Designing a nanobody against a DUF4440 domain protein

A lysine projects from a helix of the target, offering a binder both a positive charge and a long hydrocarbon stem. The target is a DUF4440 domain-containing protein from Gammaproteobacteria, and the binder is a nanobody with three binding loops, CDR1 to CDR3.

Target sequence: MKISSNLSLMRKEWCNAFYTLNIEQLDYLEADWFFSTNGIKFMYKKNQLHKLSVLRGQDASAFSQHKRTESNVEVRELGNLAAVSGVAFIVTPQGSKQINFVESWIKINDSWKLQFQSFEGEG

Starting nanobody: EVQLVESGGGLVQPGGSLTLSCAASGFSLSVLDMAWYRQAPGKKRELVAYISFEPYIEYMKSVKGRFTISRDNAKNSVYLQMNSLRAEDTAVYYCAAEPILGIFNYWGQGTLVTVSS

Predicted complex (target, then binder):
Amino acid sequence: MKISSNLSLMRKEWCNAFYTLNIEQLDYLEADWFFSTNGIKFMYKKNQLHKLSVLRGQDASAFSQHKRTESNVEVRELGNLAAVSGVAFIVTPQGSKQINFVESWIKINDSWKLQFQSFEGEG
Amino acid sequence: EVQLVESGGGLVQPGGSLTLSCAASGFSLSVLDMAWYRQAPGKKRELVAYISFEPYIEYMKSVKGRFTISRDNAKNSVYLQMNSLRAEDTAVYYCAAEPILGIFNYWGQGTLVTVSS
């Protein structure tokens, strides 16, 4: 018998926490050194969570109508490390956008934590 | 609905200065990242300056030290102070609002800056 966190489940939990502004769950799912980037701008965990907290205080449902689907998802899991790449298609009240992404996960104490997200946005 | 309106563009000589303004409505800019982009004829739109709601500021290499981005929450506005202007700064400048890094931009109509003798 083995018990381990499911990377696919944790990825879904992170997305749910993000779009529902569940700051506490994001904090749990993100490594202490988490950041996101498009290669030009960087958003580190502290700043991400603070921004999302302020946004939640003004409109807790700000992202509630976002719908994300993914295609061409490739997962490379090696021991306690995993890389995930793919294409996200995001629909919002303001329109839709297709985003190529790469993200990195690390397993700490049998729990997957998101280390970083890198994505290419259309300018 | 988010609306962004730029103003302050115009004709200026090399070495001169301009201040661009961007007035936001339909949201408090205090919770959004704001950016200035520019697009010169025949070129792709490029990021010029970026300011987060908890201000973290970045500039493209070619404008660092010459341009300054700032915000005024009381006026729900963001500004771009452009000094030591060069011919290569000629472009339509766009204000953008970014709810979170890299996913969604709302765009203003643009304001033309022309730098020539």
């Amino acid at each position: 018998m083995k018990i381990s966190s499911n990377l696919s489940l944790m990825r879904k939990e992170w997305c749910n926490a993000f779009y529902t502004l569940n700051i506490e769950q994001l904090d749990y799912l993100e490594a202490d050194w988490f950041f996101s980037t498009n290669g030009i701008k960087f958003m580190y965990k502290k700043n991400q969570l603070h921004k999302l907290s302020v946004l939640r205080g003004q409109d807790a449902s700000a992202f509630s109508q976002h719908k994300r689907t993914e295609s061409n998802v490739e997962v490379r899991e090696l021991g306690n490390l995993a890389a995930v790449s793919g294409v996200a298609f995001i629909v919002t009240p303001q329109g839709s956008k297709q985003i190529n992404f790469v993200e990195s996960w690390i397993k700490i104490n049998d729990s997957w934590k998101l280390q970083f997200q890198s994505f290419e946005g259309e300018g | 609905e988010v609306q962004l309106v730029e103003s302050g563009g115009g004709l200026v000589q090399p070495g001169g200065s301009l201040t661009l303004s961007c007035a936001a409505s339909g949201f408090s800019l205090s919770v959004l990242d704001m950016a200035w982009y520019r697009q010169a004829p025949g070129k792709k739109r490029e990021l010029v300056a970026y300011i987060s709601f908890e201000p973290y500021i970045e500039y493209m290499k070619s404008v660092k030290g010459r341009f300054t981005i700032s915000r005024d929450n009381a006026k729900n506005s963001v500004y771009l102070q452009m000094n030591s202007l060069r011919a290569e700064d000629t472009a339509v400048y766009y204000c953008a609002a970014e709810p979170i890094l890299g996913i969604f931009n709302y765009w203003g109509q643009g304001t033309l800056v022309t730098v020539s003798s």

Numbering runs sequentially along each chain, not by an antibody scheme, and the lysine is target Lys51. All structures and changes in binding are computed, and none has been checked by experiment. Each variant mutates the working design, the best nanobody so far, and is compared with it.

1. Q: What does Ser30Asn do in CDR1? A: It is predicted to be harmless, but is not kept. Serine has no stable partner and asparagine only grazes target Gln58, suggesting a peripheral position.

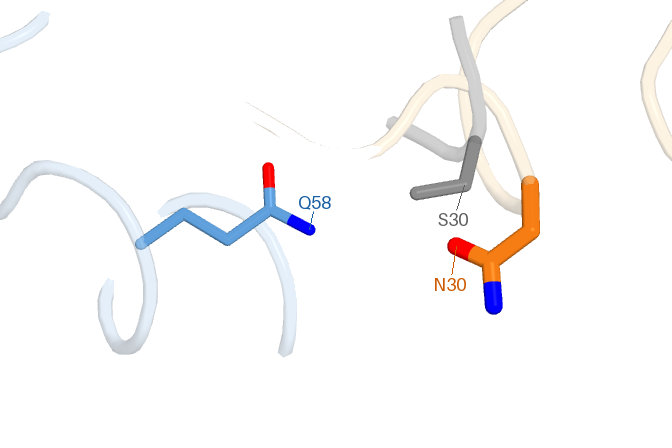
Ser30Asn is shown with the old side chain gray, the new one orange and target Gln58 blue. Only one of the repeated predictions is pictured each time, with dashes for its possible hydrogen bonds; only those that persist from model to model count as bonds in the text.

2. Q: How does Tyr50Pro in CDR2 fare? A: Predicted binding hardly changes, and tyrosine stays. Proline gives up the ring's contact with target Lys41, which therefore seems to contribute little.

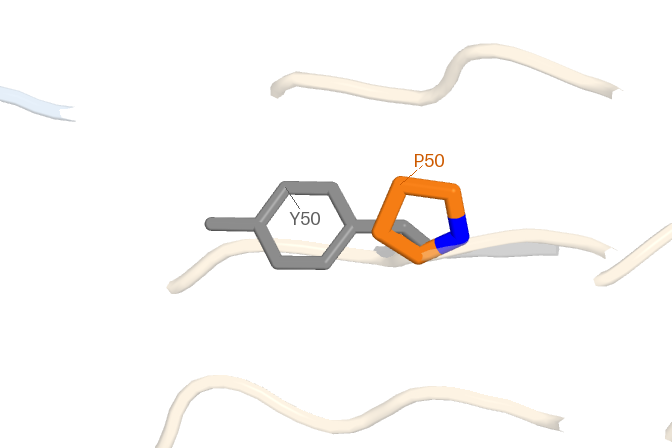
Tyr50Pro is shown with the earlier binder overlaid on the new pose.

3. Q: What follows from Gly102Glu in CDR3? A: It is predicted to diminish binding and is dropped. Glycine lightly touches target Lys97 and Phe119, whereas the variant cannot be placed reliably. A long, charged side chain may not fit here.

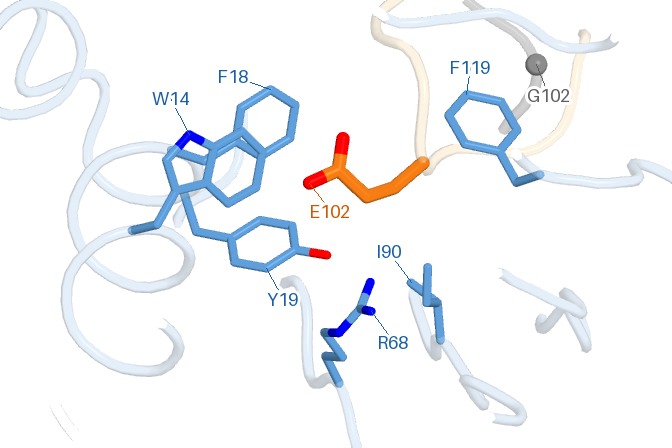
Gly102Glu appears among target residues including Phe18, Arg68, Ile90 and Phe119.

4. Q: What is the effect of Asp33Tyr in CDR1? A: The calculation disfavors it, so aspartate stays. The carboxylate forms a salt bridge with target Lys51. Tyrosine is neutral and bulkier, which may explain why the variant finds no convincing position.

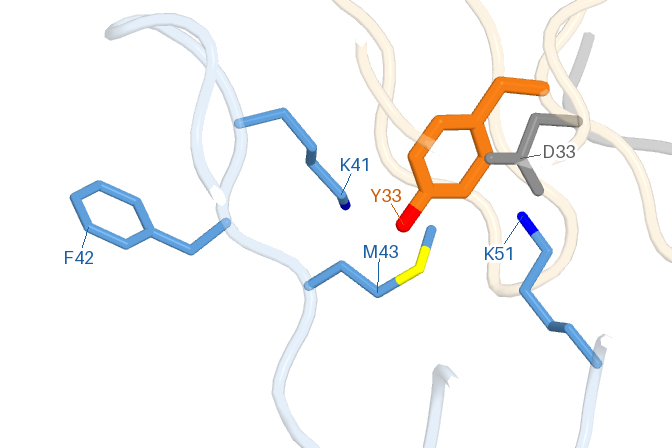
Asp33Tyr is drawn with target Lys41, Phe42, Met43 and Lys51.

5. Q: How does Ile103Gln in CDR3 compare? A: It is computed to be neutral and is not adopted. Isoleucine skims target Ile90, Lys97 and Ile99. Glutamine rests against target Phe18 while binder Phe104 reaches target Gln94, without evident benefit.

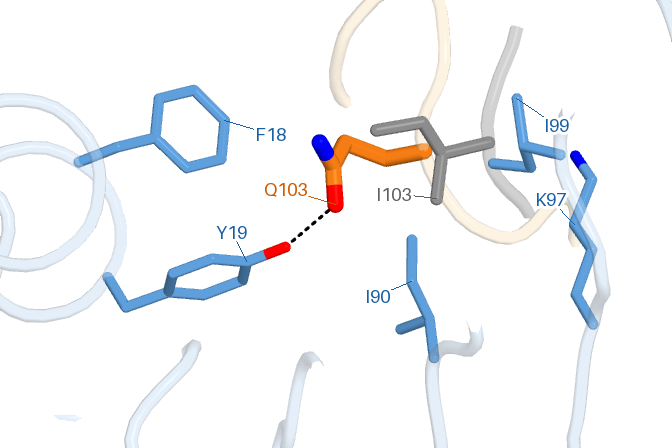
Ile103Gln is seen with target Phe18, Tyr19, Ile90, Lys97 and Ile99.

6. Q: What about Phe53Val/Glu54Asp/Gly102Ala, spanning CDR2 and CDR3? A: This variant is predicted to bind more weakly and is discarded. Beforehand, binder Phe53 leans on target Lys51, binder Glu54 brushes target Asn47, and the glycine grazes target Lys97 and Phe119. The new pose is uncertain. Shorter CDR2 side chains or the added methyl group could be responsible.

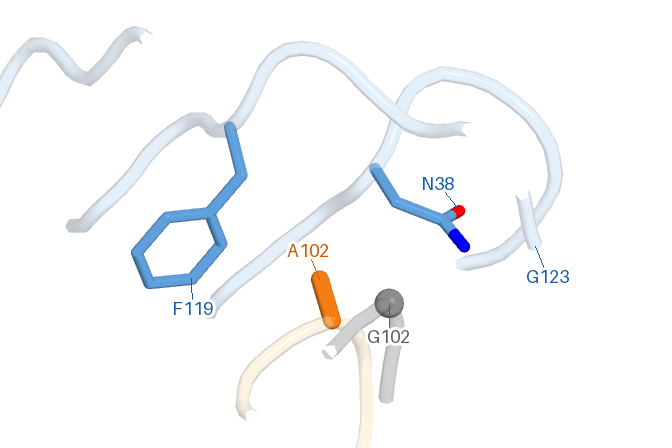
Gly102Ala is shown with target Asn38, Phe119 and Gly123.

7. Q: What does Pro99Leu do in CDR3? A: It is predicted to boost binding and joins the working design. Leucine keeps the backbone hydrogen bond to target Lys51 and reaches target Phe63, plausibly adding useful hydrophobic contact. Binder Ile100 also shifts from target Leu52 to Phe63, binder Glu1 meets target Gln94, and binder Ser28 hydrogen-bonds to target Gln58.

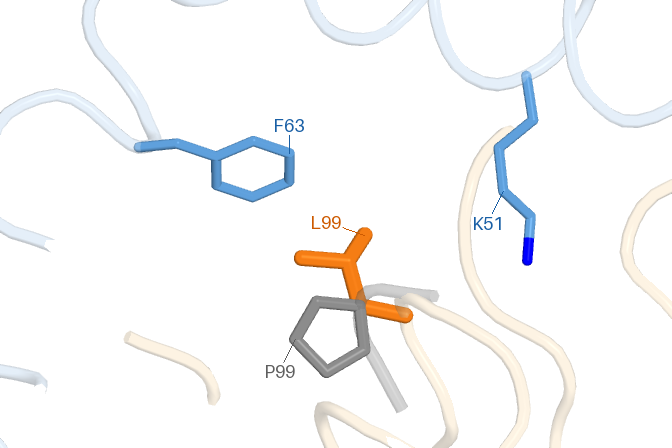
Pro99Leu appears beside target Lys51 and Phe63.

8. Q: How does Val31Ile in CDR1 fare? A: The calculation favors it, and it is kept. Both residues lie against target Val54 and Leu55, but isoleucine trades a backbone hydrogen bond to target Lys51 for packing. Its extra carbon may cover this helix more fully. Elsewhere, binder Ile100 returns to target Leu52, binder Ile103 and Phe104 meet target Phe18, and binder Ser28 loses its hydrogen bond, so the gain may not be wholly local.

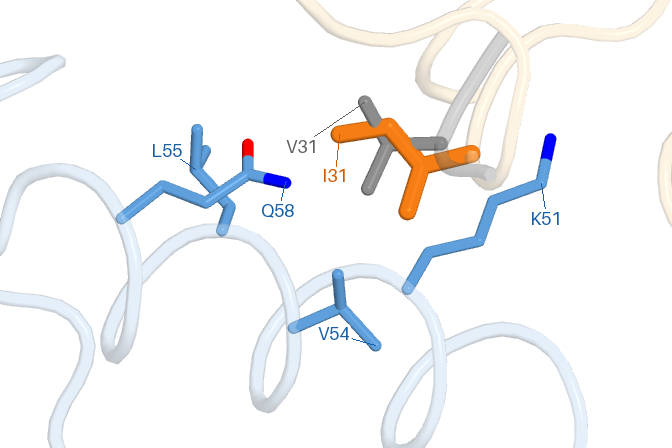
Val31Ile is drawn with target Lys51, Val54, Leu55 and Gln58.

9. Q: What follows from Phe27Tyr/Ser28Tyr/Leu99Trp in CDR1 and CDR3? A: The combination is computed to be strongly unfavorable and is dropped. The original residues touch target Leu55, Gln58 (faintly) and Lys51 plus Phe63, respectively. The variant has no dependable pose. Every replacement is larger, so crowding is plausible, but none can be singled out.

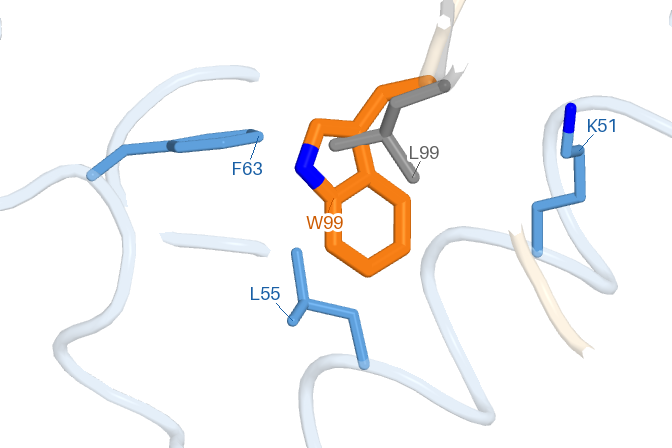
Leu99Trp is shown with target Lys51, Leu55 and Phe63.

10. Q: What is the effect of Glu98Gln/Leu101Pro/Phe104Pro in CDR3? A: This variant is predicted to bind more tightly and becomes the working design. The nanobody shifts. Its Pro101 retains leucine's contacts with target Thr37 and Met43 and adds Ser36 and Phe119. Its residue 104 leaves target Phe18, Phe63 and His66 for Ile90, Thr92 and Lys97. Binder residue 98 loses its salt bridge to target Lys41, which now pairs with binder Asp33 and Glu54. The prolines may stiffen a well-fitting loop, though credit belongs to the whole set.

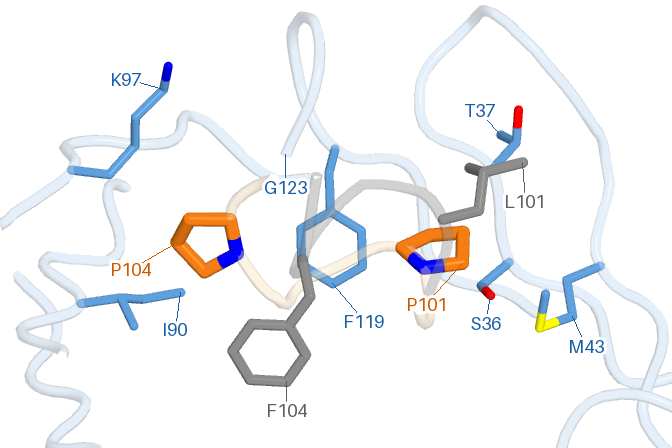
Leu101Pro/Phe104Pro appears with target residues including Ser36, Thr37, Met43, Ile90, Lys97 and Phe119.

11. Q: How does Phe27Asn/Asp33Gln/Ile103Phe in CDR1 and CDR3 compare? A: It is predicted to be very harmful and is discarded. In the working design, Phe27 covers target Leu55, binder Asp33 pairs with target Lys41 and Lys51, and binder Ile103 meets target Phe18 and Phe63. No reliable arrangement emerges for the variant. The lost charge is a likely contributor, although altered packing could also matter.

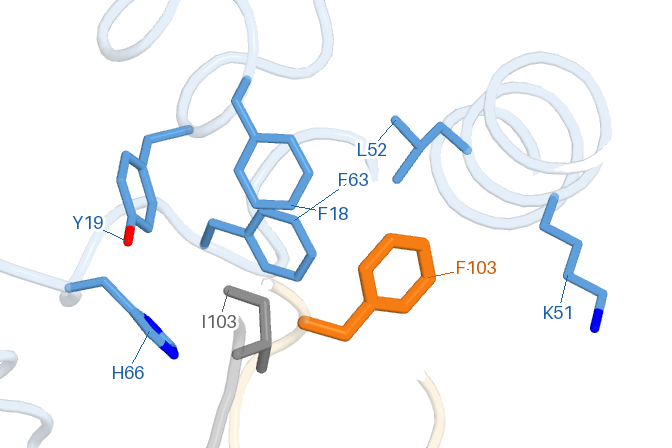
Ile103Phe is drawn among target residues including Phe18, Tyr19, Phe63 and His66.

12. Q: What does Asp33Gly do in CDR1? A: It is predicted to diminish binding sharply, so aspartate stays. Glycine cannot form the salt bridges to target Lys41 and Lys51, and the pose becomes uncertain. Since both bulky tyrosine and tiny glycine are disfavored, the missing charge probably matters more than size.

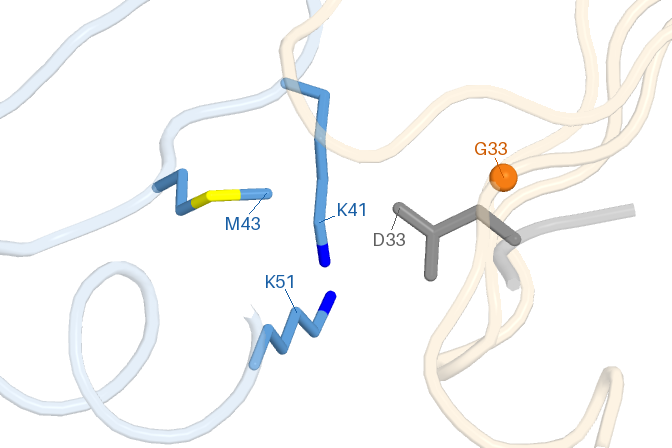
Asp33Gly is seen with target Lys41, Met43 and Lys51.

13. Q: What about Tyr50His in CDR2? A: The calculation is indifferent, and the working design stands. Tyrosine's faint contacts with target Ile40 and Lys41 disappear. Binder Asp33 loses its packing against target Lys41, while binder Trp107 gains a hydrogen bond to target Glu122. As with proline, the position seems tolerant.

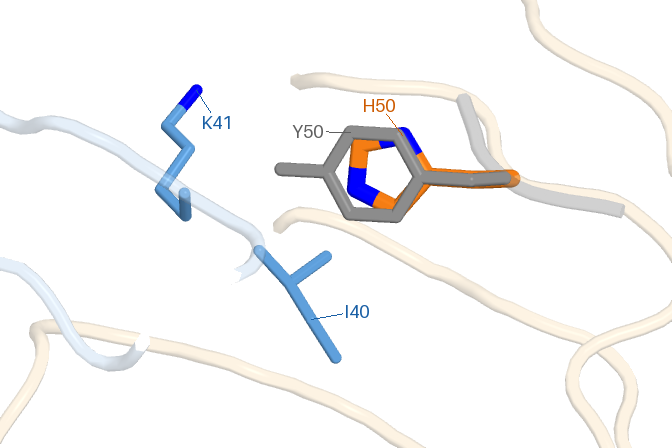
Tyr50His appears beside target Ile40 and Lys41.

14. Q: How does Ile103Pro in CDR3 fare? A: It is computed to be unfavorable and is dropped. The residue leaves target Phe18 and Phe63 for target Ile99, and binder Ile100 loses target Leu52. Glutamine was tolerated in an earlier design, so proline's short reach or constrained backbone may be the problem.

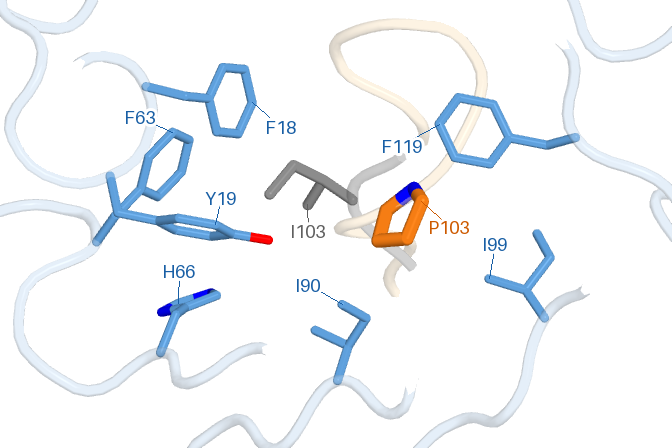
Ile103Pro is shown with target residues including Phe18, Phe63 and Ile99.

15. Q: What follows from Asn105Tyr in CDR3? A: It is predicted to be helpful and is carried forward. Both side chains rest against target Glu122, but the ring may offer a broader surface. Binder Gln98 also gains a hydrogen bond to the backbone of target Gly123, and binder Pro101 reaches target Lys41.

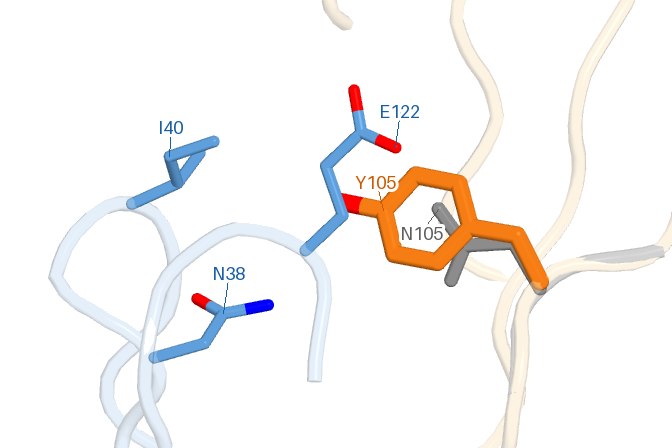
Asn105Tyr is drawn with target Asn38, Ile40 and Glu122.

16. Q: What does Tyr105Lys do at the same position? A: The calculation disfavors it, so tyrosine stays. Despite their opposite charges, lysine hydrogen-bonds to the backbone of target Glu122 instead of pairing with its carboxylate. Binder Arg45 loses its salt bridge to that glutamate, and binder Asp33 and Pro101 lose packing against target Lys41. These losses may outweigh the new bond.

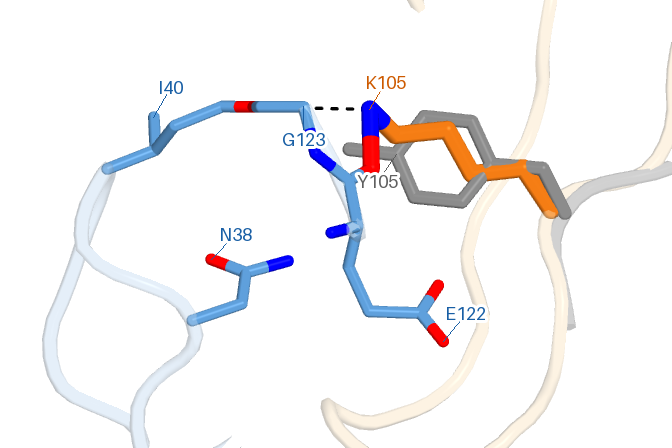
Tyr105Lys appears with target Asn38, Ile40, Glu122 and Gly123.

17. Q: How does Ile100Val in CDR3 compare? A: It is predicted to bind about as well and is not adopted. Isoleucine contacts target Gln48 and Leu52, whereas valine meets target Phe18 and Met43, apparently an even exchange.

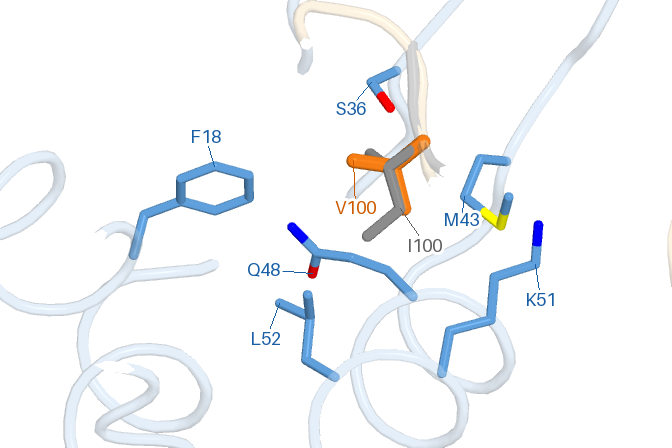
Ile100Val is seen among target residues including Phe18, Met43, Gln48 and Leu52.

The best design is variant 15, which carries Val31Ile/Glu98Gln/Pro99Leu/Leu101Pro/Phe104Pro/Asn105Tyr. It is predicted to bind far more tightly than the starting nanobody, with a confidently modelled interface.

Final nanobody: EVQLVESGGGLVQPGGSLTLSCAASGFSLSILDMAWYRQAPGKKRELVAYISFEPYIEYMKSVKGRFTISRDNAKNSVYLQMNSLRAEDTAVYYCAAQLIPGIPYYWGQGTLVTVSS

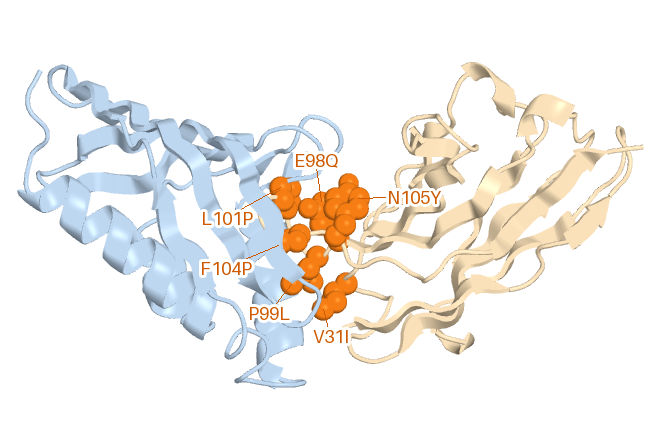
The final complex shows the target in pale blue, the binder in pale orange and the mutated side chains as orange spheres.

The predictions favor a binder that places a negative charge between target Lys41 and Lys51, supplied here by binder Asp33, with binder Glu54 also pairing with the former. They favor branched hydrophobic side chains at binder positions 31 and 99, against target Val54, Leu55 and Phe63, and accept isoleucine or valine at 100. Binder Gln98, Pro101 and Pro104 are favored as a set, as is Tyr105 beside target Glu122. Binder positions 30 and 50 appear permissive.

The calculations argue against removing the binder's charge at 33, or placing proline at 103 or lysine at 105. Glycine remains the safest choice at 102, and enlarging positions 27, 28 and 99 together is best avoided.